# A nanobody against a Streptomyces ATPase domain: interface review

A lone arginine supplies the only positive charge in the site considered here, at the end of a helical face lined with leucines and glutamates. Beside that helix lie an N-terminal strand and a proline-rich C-terminal tail. The target is a histidine kinase/HSP90-like ATPase domain-containing protein from Streptomyces, and the sequence used may be a single domain of it.

Target sequence: MLLRTEFDAGGLPLLRSLVEEVGLRTGLAGAVRGALVQAVAEIAADAVEHGSGAGTVGIRSLDGALCCEVTEHGPGATAERSAGLGPRLAEALVTAPGAGGGRVRVHGTARGTSTTLSVPLPASATAPPATAPPAR

Starting nanobody (VHH): QWQLVESGGGLVQAGGSLRLSCTASGYTASDRLTGWYRQTAGNEREWVASITVTDTINYADSVKGRFTISRDNAKNTVYLQMNSLKPEDTAVYYCATYLFDGSYHLSWGQGTPVTVSS

Structure prediction before any mutation:
């Protein structure tokens, strides 16, 4: 798990900044990173506007991709719940030319909605060089 | 060992101003996202403002137009200028940074109390 953080309406700007930081540290190209940041922002804004008003973002590296999971608690995802445009806008962003061929999936349960999105990571030989401690 | 040290808190009347400082030692503040948070008794810490490595600045809605975050790289210090203070701004203010050691984690300073009297 690279990042796990909670968000609400007031914290959406911080969430965008954190996702951008993870994208920078994992080496995402500017266009892919921009698409990811905006896609996560749209899904989170949808959760605030049309869901429970809060949620959790988890980010991990898996199978050559950066995977973000936005989880909210509230009414289960249905066609009516999904009336917000967030996941559709996020899919358009990460599937656009130059965004590297990302994907978005929505998964609803009786207790909440989970939206997973991914963008490809660049070919990378090793972990980020930040294994050197920042404190000395 | 790296550390974050907050200073500048105190007692101030409503409408007044304070400047909080967060000085980093053991690392370069411009290489990390730095955030200001605040906490009232019995509540969780609330994000207030942040500045990124690329100088992107964001504020919570409750402080926009009144608070300003900035960074002085020569002093390795992040500031929070708080103007037009209100009693609801009374809290312990924390600076925090996101460190990467295989995963991002939030590391905190000790906190500096701010009291705004009516």
């Amino acid at each position: 798990m690279l990042l796990r953080t909670e968000f609400d309406a007031g914290g959406l700007p911080l969430l965008r900044s954190l996702v951008e930081e993870v994208g920078l540290r994992t080496g995402l190209a500017g266009a892919v990173r921009g698409a990811l940041v905006q896609a996560v922002a749209e899904i989170a804004a949808d959760a605030v506007e049309h869901g429970s008003g809060a949620g959790t973002v988890g980010i991990r590296s898996l199978d050559g991709a950066l995977c973000c999971e936005v989880t909210e608690h509230g009414p289960g995802a249905t066609a009516e719940r999904s009336a917000g445009l967030g996941p559709r806008l996020a899919e358009a962003l990460v599937t656009a030319p130059g965004a590297g061929g990302g994907r978005v999936r929505v998964h609803g349960t009786a207790r909440g909605t989970s939206t997973t999105l991914s963008v490809p990571l660049p070919a990378s030989a090793t972990a980020p060089p930040a294994t050197a401690p920042p404190a000395r | 060992q790296w550390q974050l040290v907050e200073s500048g808190g105190g007692l101030v009347q409503a409408g007044g101003s304070l400047r909080l400082s967060c000085t980093a030692s053991g690392y370069t503040a411009s290489d990390r996202l730095t955030g200001w948070y605040r906490q009232t008794a019995g509540n969780e810490r609330e994000w207030v403002a942040s500045i990124t490595v690329t100088d992107t600045i964001n504020y919570a809605d409750s402080v926009k137009g009144r608070f300003t975050i900035s960074r002085d790289n020569a002093k390795n210090t992040v500031y929070l200028q708080m103007n037009s203070l209100k009693p609801e701004d009374t809290a312990v203010y924390y600076c925090a940074t996101y460190l990467f050691d295989g995963s991002y984690h939030l590391s905190w300073g000790q906190g500096t109390p701010v009291t705004v009297s009516s």

All structures and binding effects described here are computed, and none comes from an experiment. Residues are numbered sequentially along each chain, without an antibody numbering scheme. Each variant is made from the best design so far, called the parent, and compared with it.

## The CDR1 and CDR3 loops

The first variant puts lysine in place of Leu33 in the binder's CDR1. The starting design has no reliable placement on the target, so the leucine has no assignable partners. Predicted binding is weaker, and the mutation is dropped. The variant cannot be placed reliably either, which leaves no contacts to explain the result.

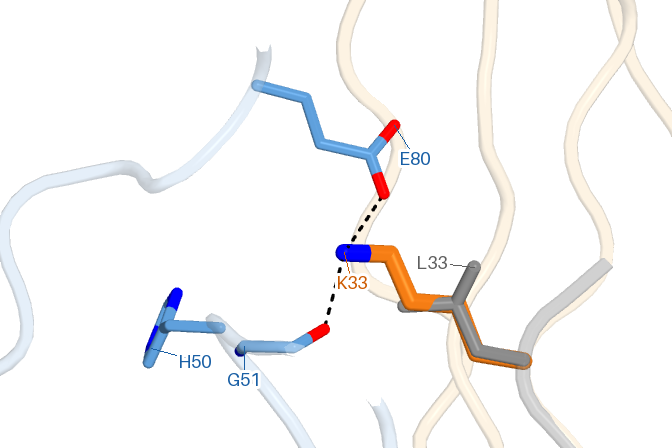
Lysine (orange) in place of binder Leu33 (gray), with the old binder laid onto the new pose and target His50, Gly51 and Glu80 in blue. Only one of the repeated predictions is pictured each time, with dashes for its possible hydrogen bonds; a bond that most other predictions lack is treated as absent in the text.

Threonine in place of Gly26 in CDR1 comes together with proline in place of Tyr98 in CDR3, again with no dependable contacts for the old residues. The pair scores below the parent and is set aside. Its position on the target remains uncertain. Both mutations restrict the backbone and could distort a loop, but neither is tested alone.

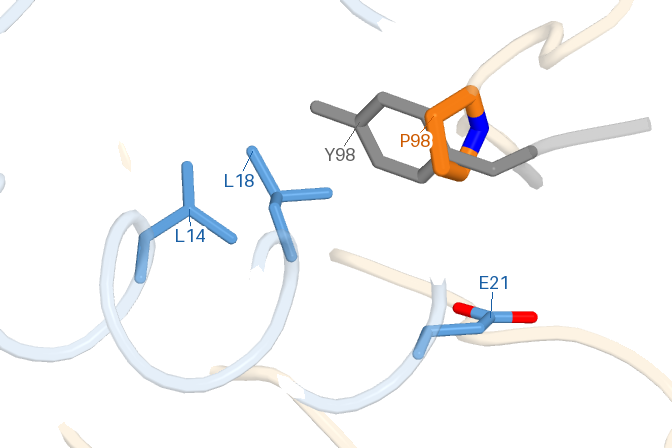
Proline in place of binder Tyr98, with target Leu14, Leu18 and Glu21.

Further along CDR3, tryptophan goes in place of Tyr104, whose partners in the parent are likewise unresolved. This mutation is predicted to be deleterious, so the starting design stays. The larger ring yields no settled binding mode, and the structural cause is unclear.

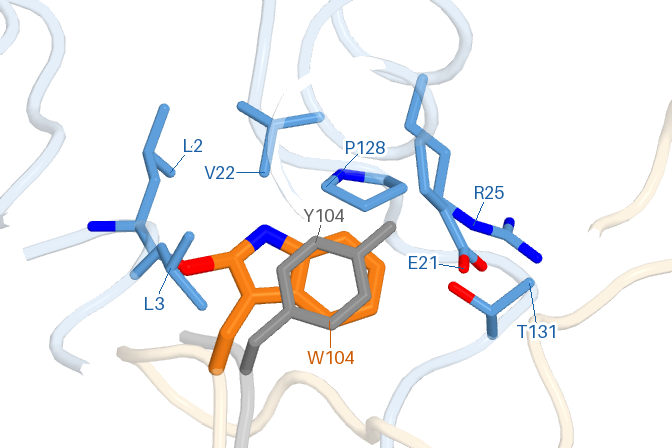
Tryptophan in place of binder Tyr104, with target residues including Leu2, Leu3, Val22 and Arg25.

## CDR2 at the helix and CDR3 at the strand

In CDR2, serine goes in place of Val53, another residue without an established contact. Predicted binding is far stronger, and this variant becomes the parent. The nanobody now has a well-defined position, with Ser53 hydrogen bonding to target Glu21 through both backbone and side chain. A small hydroxyl group plausibly suits the glutamate much better than a branched hydrocarbon, which offers it no polar partner and may crowd it.

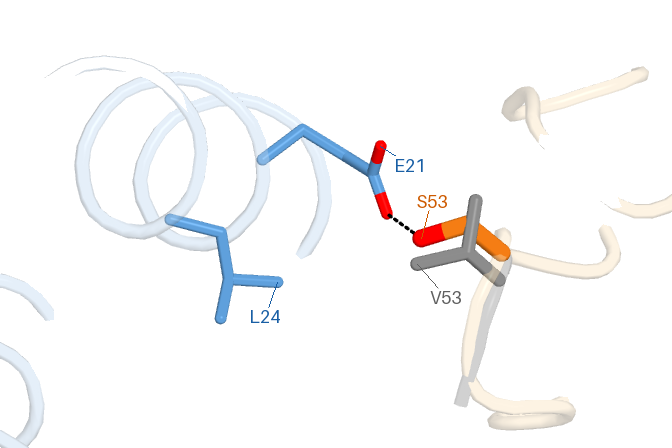
Serine in place of binder Val53, with target Glu21 and Leu24.

The next variant has lysine in place of Ser53 and leucine in place of Phe100. The serine bonds to target Glu21, while the CDR3 phenylalanine rests against target Leu2 and Arg25. The variant scores far below the parent and is discarded. It can no longer be placed with confidence. Lysine may be too long for this spot despite a charge that complements glutamate, though the lost aromatic ring could also be responsible.

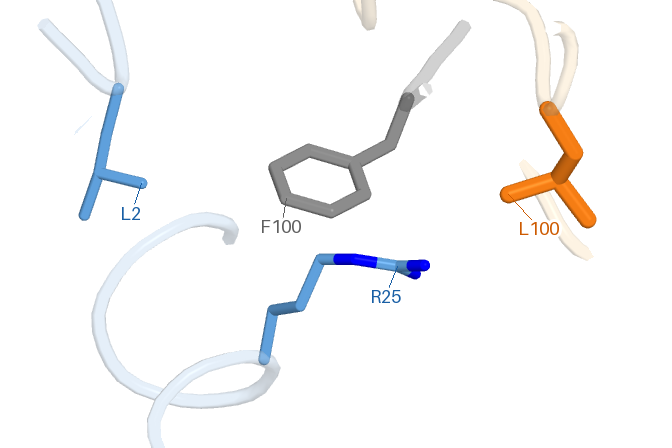
Leucine in place of binder Phe100, with the variant laid onto the parent's pose beside target Leu2 and Arg25.

Serine in place of Asn58 is paired with phenylalanine in place of Tyr104. In CDR2, Asn58 lies against target Pro13 and hydrogen bonds to Ser17. Binder Tyr104 pairs backbone to backbone with target Leu2, bonds to the backbone of Glu21, and contacts Val22 and Arg25. This variant is predicted to bind more tightly, and both mutations carry forward. Ser58 only grazes the asparagine's former partners. Phe104 keeps the backbone pairing and sits against target Glu21, Val22 and Arg25. With side-chain hydrogen bonds lost at both positions, the contacts do not explain the gain, and neither mutation can be credited alone.

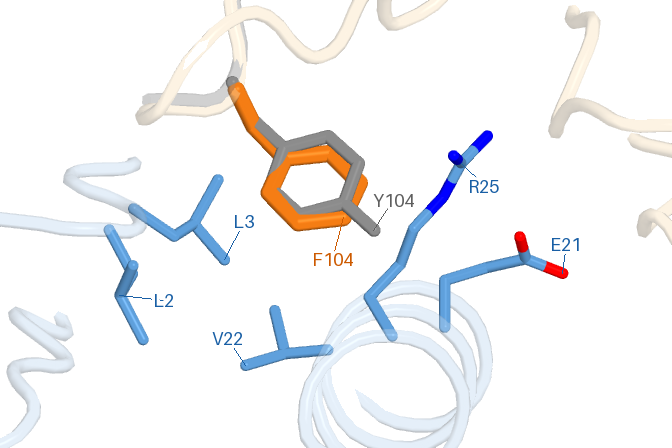
Phenylalanine in place of binder Tyr104, with target Leu2, Leu3, Glu21, Val22 and Arg25.

Histidine in place of Ser53 alters the residue whose backbone and hydroxyl both engage target Glu21. Predicted binding is weaker, and serine stays. The histidine side chain still bonds to Glu21 and reaches target Leu24, while binder Ser58 settles against target Pro13. The backbone bond at position 53 disappears, however, suggesting that the ring holds the loop away from the glutamate.

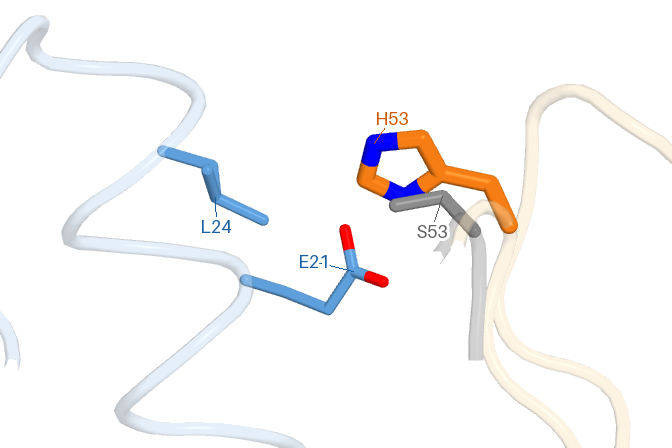
Histidine in place of binder Ser53, with target Glu21 and Leu24.

Methionine in place of Ser53 starts from the same bonds to target Glu21. The variant is predicted to bind far more weakly and is not kept. Methionine preserves the backbone bond and lies against target Glu21 and Leu24, but the side-chain bond is gone. Covering a carboxylate with a bulky nonpolar group probably costs more than the leucine contact returns.

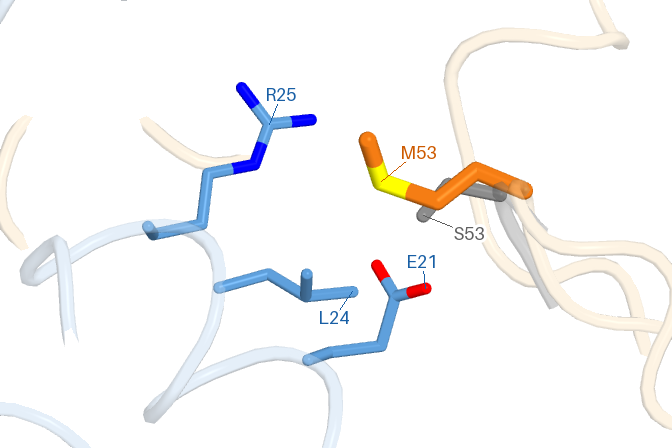
Methionine in place of binder Ser53, with target Glu21, Leu24 and Arg25.

In CDR3, methionine in place of Phe100 accompanies glutamate in place of Ser103. Both old residues touch target Leu2, and Phe100 also meets Arg25. The combination scores below the parent, which is retained. Met100 keeps the same partners, but Glu103 merely brushes target Met1. Binder Phe104 trades packing against target Arg25 for Leu2, and framework Glu44 comes near the like-charged target Glu6. Looser packing or that repulsion could account for the loss, and the two mutations cannot be separated.

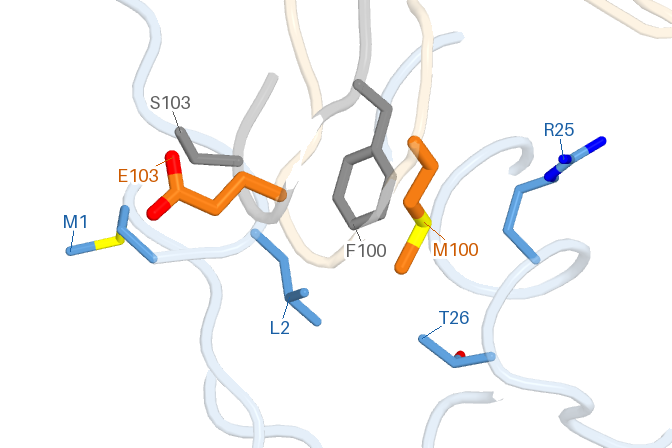
Methionine in place of binder Phe100 and glutamate in place of Ser103, with target Met1, Leu2, Arg25 and Thr26.

Another variant puts glycine in place of Ser53, the partner of target Glu21, and glutamate in place of Ser58, which skims target Pro13 and Ser17. Together they are predicted to be neutral, and the parent stands. Gly53 retains the backbone bond, while Glu58 contacts target Pro13 and forms a salt bridge with Arg16. Elsewhere, binder Asp31 gains a salt bridge to target Arg25, and binder Ser50 bonds to target Ser17. Binder Leu33 adds a backbone bond to target Glu21 but leaves Leu14. These additions may offset the missing hydroxyl, or smallness may be the main requirement at position 53.

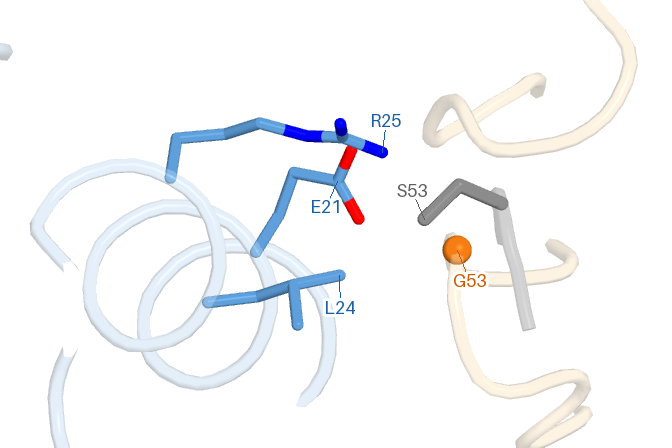
Glycine in place of binder Ser53, with target Glu21, Leu24 and Arg25.

## Around target Arg25 and the tail

Isoleucine in place of Thr52 is combined with tyrosine in place of Phe104. The CDR2 threonine touches target Ser17, and the phenylalanine pairs with the backbone of target Leu2 while contacting Glu21, Val22 and Arg25. Predicted binding is weaker, so neither is adopted. Ile52 reaches target Glu20 as well as Ser17. Tyr104 keeps the backbone pairing, lies against target Leu3, Val22 and Arg25, and hydrogen bonds to that arginine. Binder Thr54 and Ser58 gain helix contacts, whereas Leu33 loses target Leu14 and Phe100 loses target Arg25. The nanobody may be leaning toward CDR2 at the expense of its other loops.

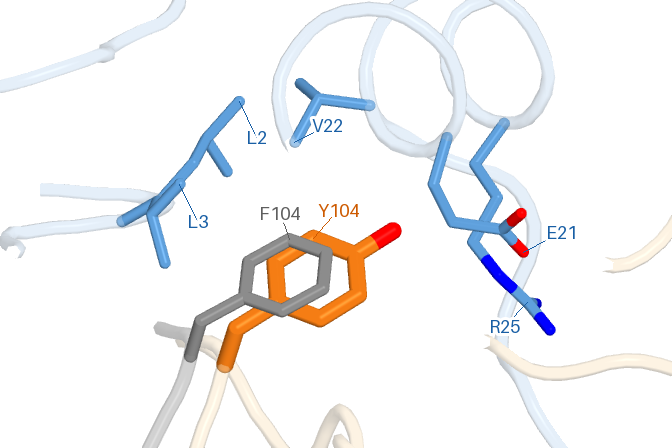
Tyrosine in place of binder Phe104, with target Leu2, Leu3, Glu21, Val22 and Arg25.

Tyrosine in place of Phe104 appears again, now with asparagine in place of Arg32 in CDR1. Phe104 starts with the same strand and helix contacts, and binder Arg32 sits close to the positive charge of target Arg25. This variant scores above the parent and replaces it. Tyr104 makes the contacts just described, while Asn32 touches and hydrogen bonds to Thr131 in the target's tail. Binder Leu99 meets target Ala132, and Phe100 leaves Arg25 and bonds through its backbone to Thr131. Relief of charge repulsion and engagement of the tail are plausible reasons, although the asparagine is never tested alone.

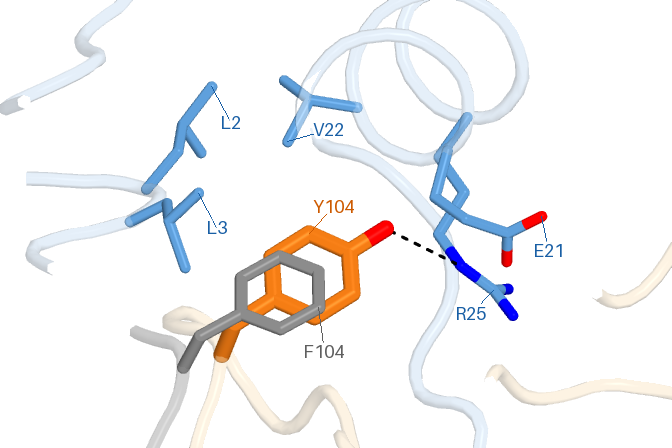
Tyrosine in place of binder Phe104, shown among target Leu2, Leu3, Glu21, Val22 and Arg25.

Tryptophan in place of Phe100 enlarges a residue that now contacts target Leu2, Pro128, Pro129 and Thr131. Predicted binding is about the same, and phenylalanine is kept. Trp100 holds the backbone pairing with Thr131, but its ring rests on target Leu2 and Arg25. Binder Tyr27 and Asp31 pick up tail contacts, Asn32 loses its packing there, and Glu44 again nears target Glu6. The gains and losses appear to cancel.

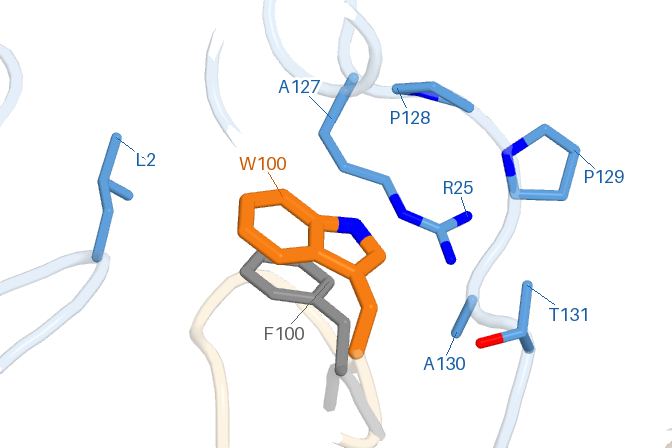
Tryptophan in place of binder Phe100, with target Leu2, Arg25 and the tail from Ala127 to Thr131.

## The helix face around target Leu18

Tyrosine in place of Asp31 comes with methionine in place of Tyr98. The backbone of binder Asp31 bonds to target Arg25, and Tyr98 covers target Leu3 and Leu18. The pair is predicted to be deleterious and is left behind. Tyr31 finds no consistent partner, and Met98 lies against target Glu21 instead of the leucines. Tail contacts shift toward target Pro133, binder Tyr104 adds packing on target Leu2, and binder Leu33 loses target Leu14. Uncovering the leucines is a likely cost, but the mutation at position 31 may contribute too.

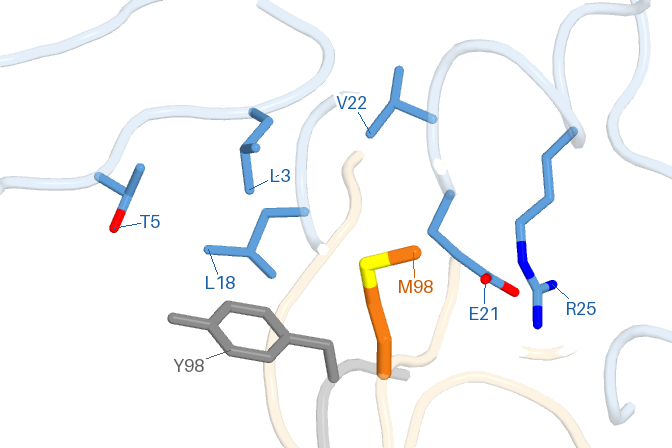
Methionine in place of binder Tyr98, with target residues including Leu3, Leu18 and Glu21.

Histidine in place of Leu33 is joined by serine in place of Thr52. The leucine spans target Leu14, Ser17, Leu18 and Glu21, while in this parent the threonine only brushes Ser17 and Glu21. The variant scores about level with the parent, which remains. His33 keeps all those partners except Leu14 and adds a hydrogen bond to Ser17, and Ser52 scarcely reaches Glu21. Binder Phe100 swaps packing on target Thr131 for Arg25, and Tyr104 gains target Glu21. On this partly polar surface, a hydrogen bond may compensate for lost hydrophobic contact.

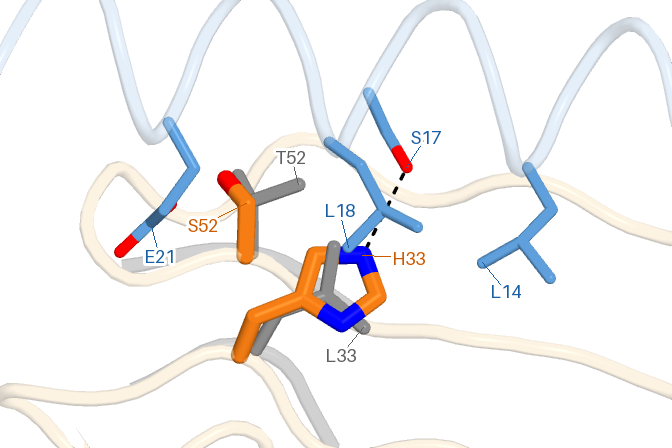
Histidine in place of binder Leu33 and serine in place of Thr52, with target Leu14, Ser17, Leu18 and Glu21.

## The whole interface

The best design overall has asparagine in place of Arg32, serine in place of Val53 and serine in place of Asn58, with position 104 back at its original tyrosine. It is predicted to bind far more tightly than the starting nanobody, and its modelled interface is confident.

Final sequence: QWQLVESGGGLVQAGGSLRLSCTASGYTASDNLTGWYRQTAGNEREWVASITSTDTISYADSVKGRFTISRDNAKNTVYLQMNSLKPEDTAVYYCATYLFDGSYHLSWGQGTPVTVSS

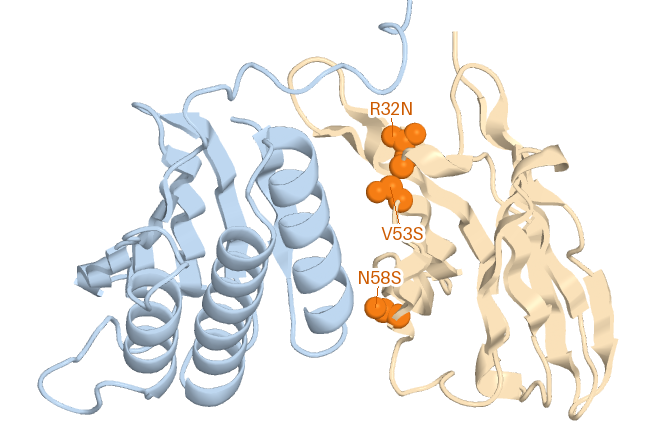
The final complex, with the target pale blue, the binder pale orange and the side chains that differ from the start as orange spheres.

The predictions most clearly favor a small residue at binder position 53, bonding through its backbone to target Glu21. Serine is the best supported, and glycine is tolerated alongside glutamate at 58. Valine, histidine and methionine are disfavored there, as is lysine in the one pairing tried.

The target's hydrophobic patch of Leu3, Pro13, Leu14 and Leu18 is covered by binder Leu33 and Tyr98, with framework Tyr37 and Trp47. Histidine appears acceptable at 33, whereas lysine at 33 and both variants that remove Tyr98 score below their parents. Along the target's strand, the models favor tyrosine or phenylalanine at binder position 104, paired with the Leu2 backbone. Tryptophan scores lower there, though only in a design without a reliable pose. At binder position 100, phenylalanine and tryptophan perform alike, while both paired variants lacking the ring are predicted to bind more weakly.

Near target Arg25, the predictions lean toward a neutral polar residue at binder position 32 and away from another positive charge. The accompanying tail contacts deserve less weight than those on the helix and strand, because a proline-rich terminus may well be mobile in solution.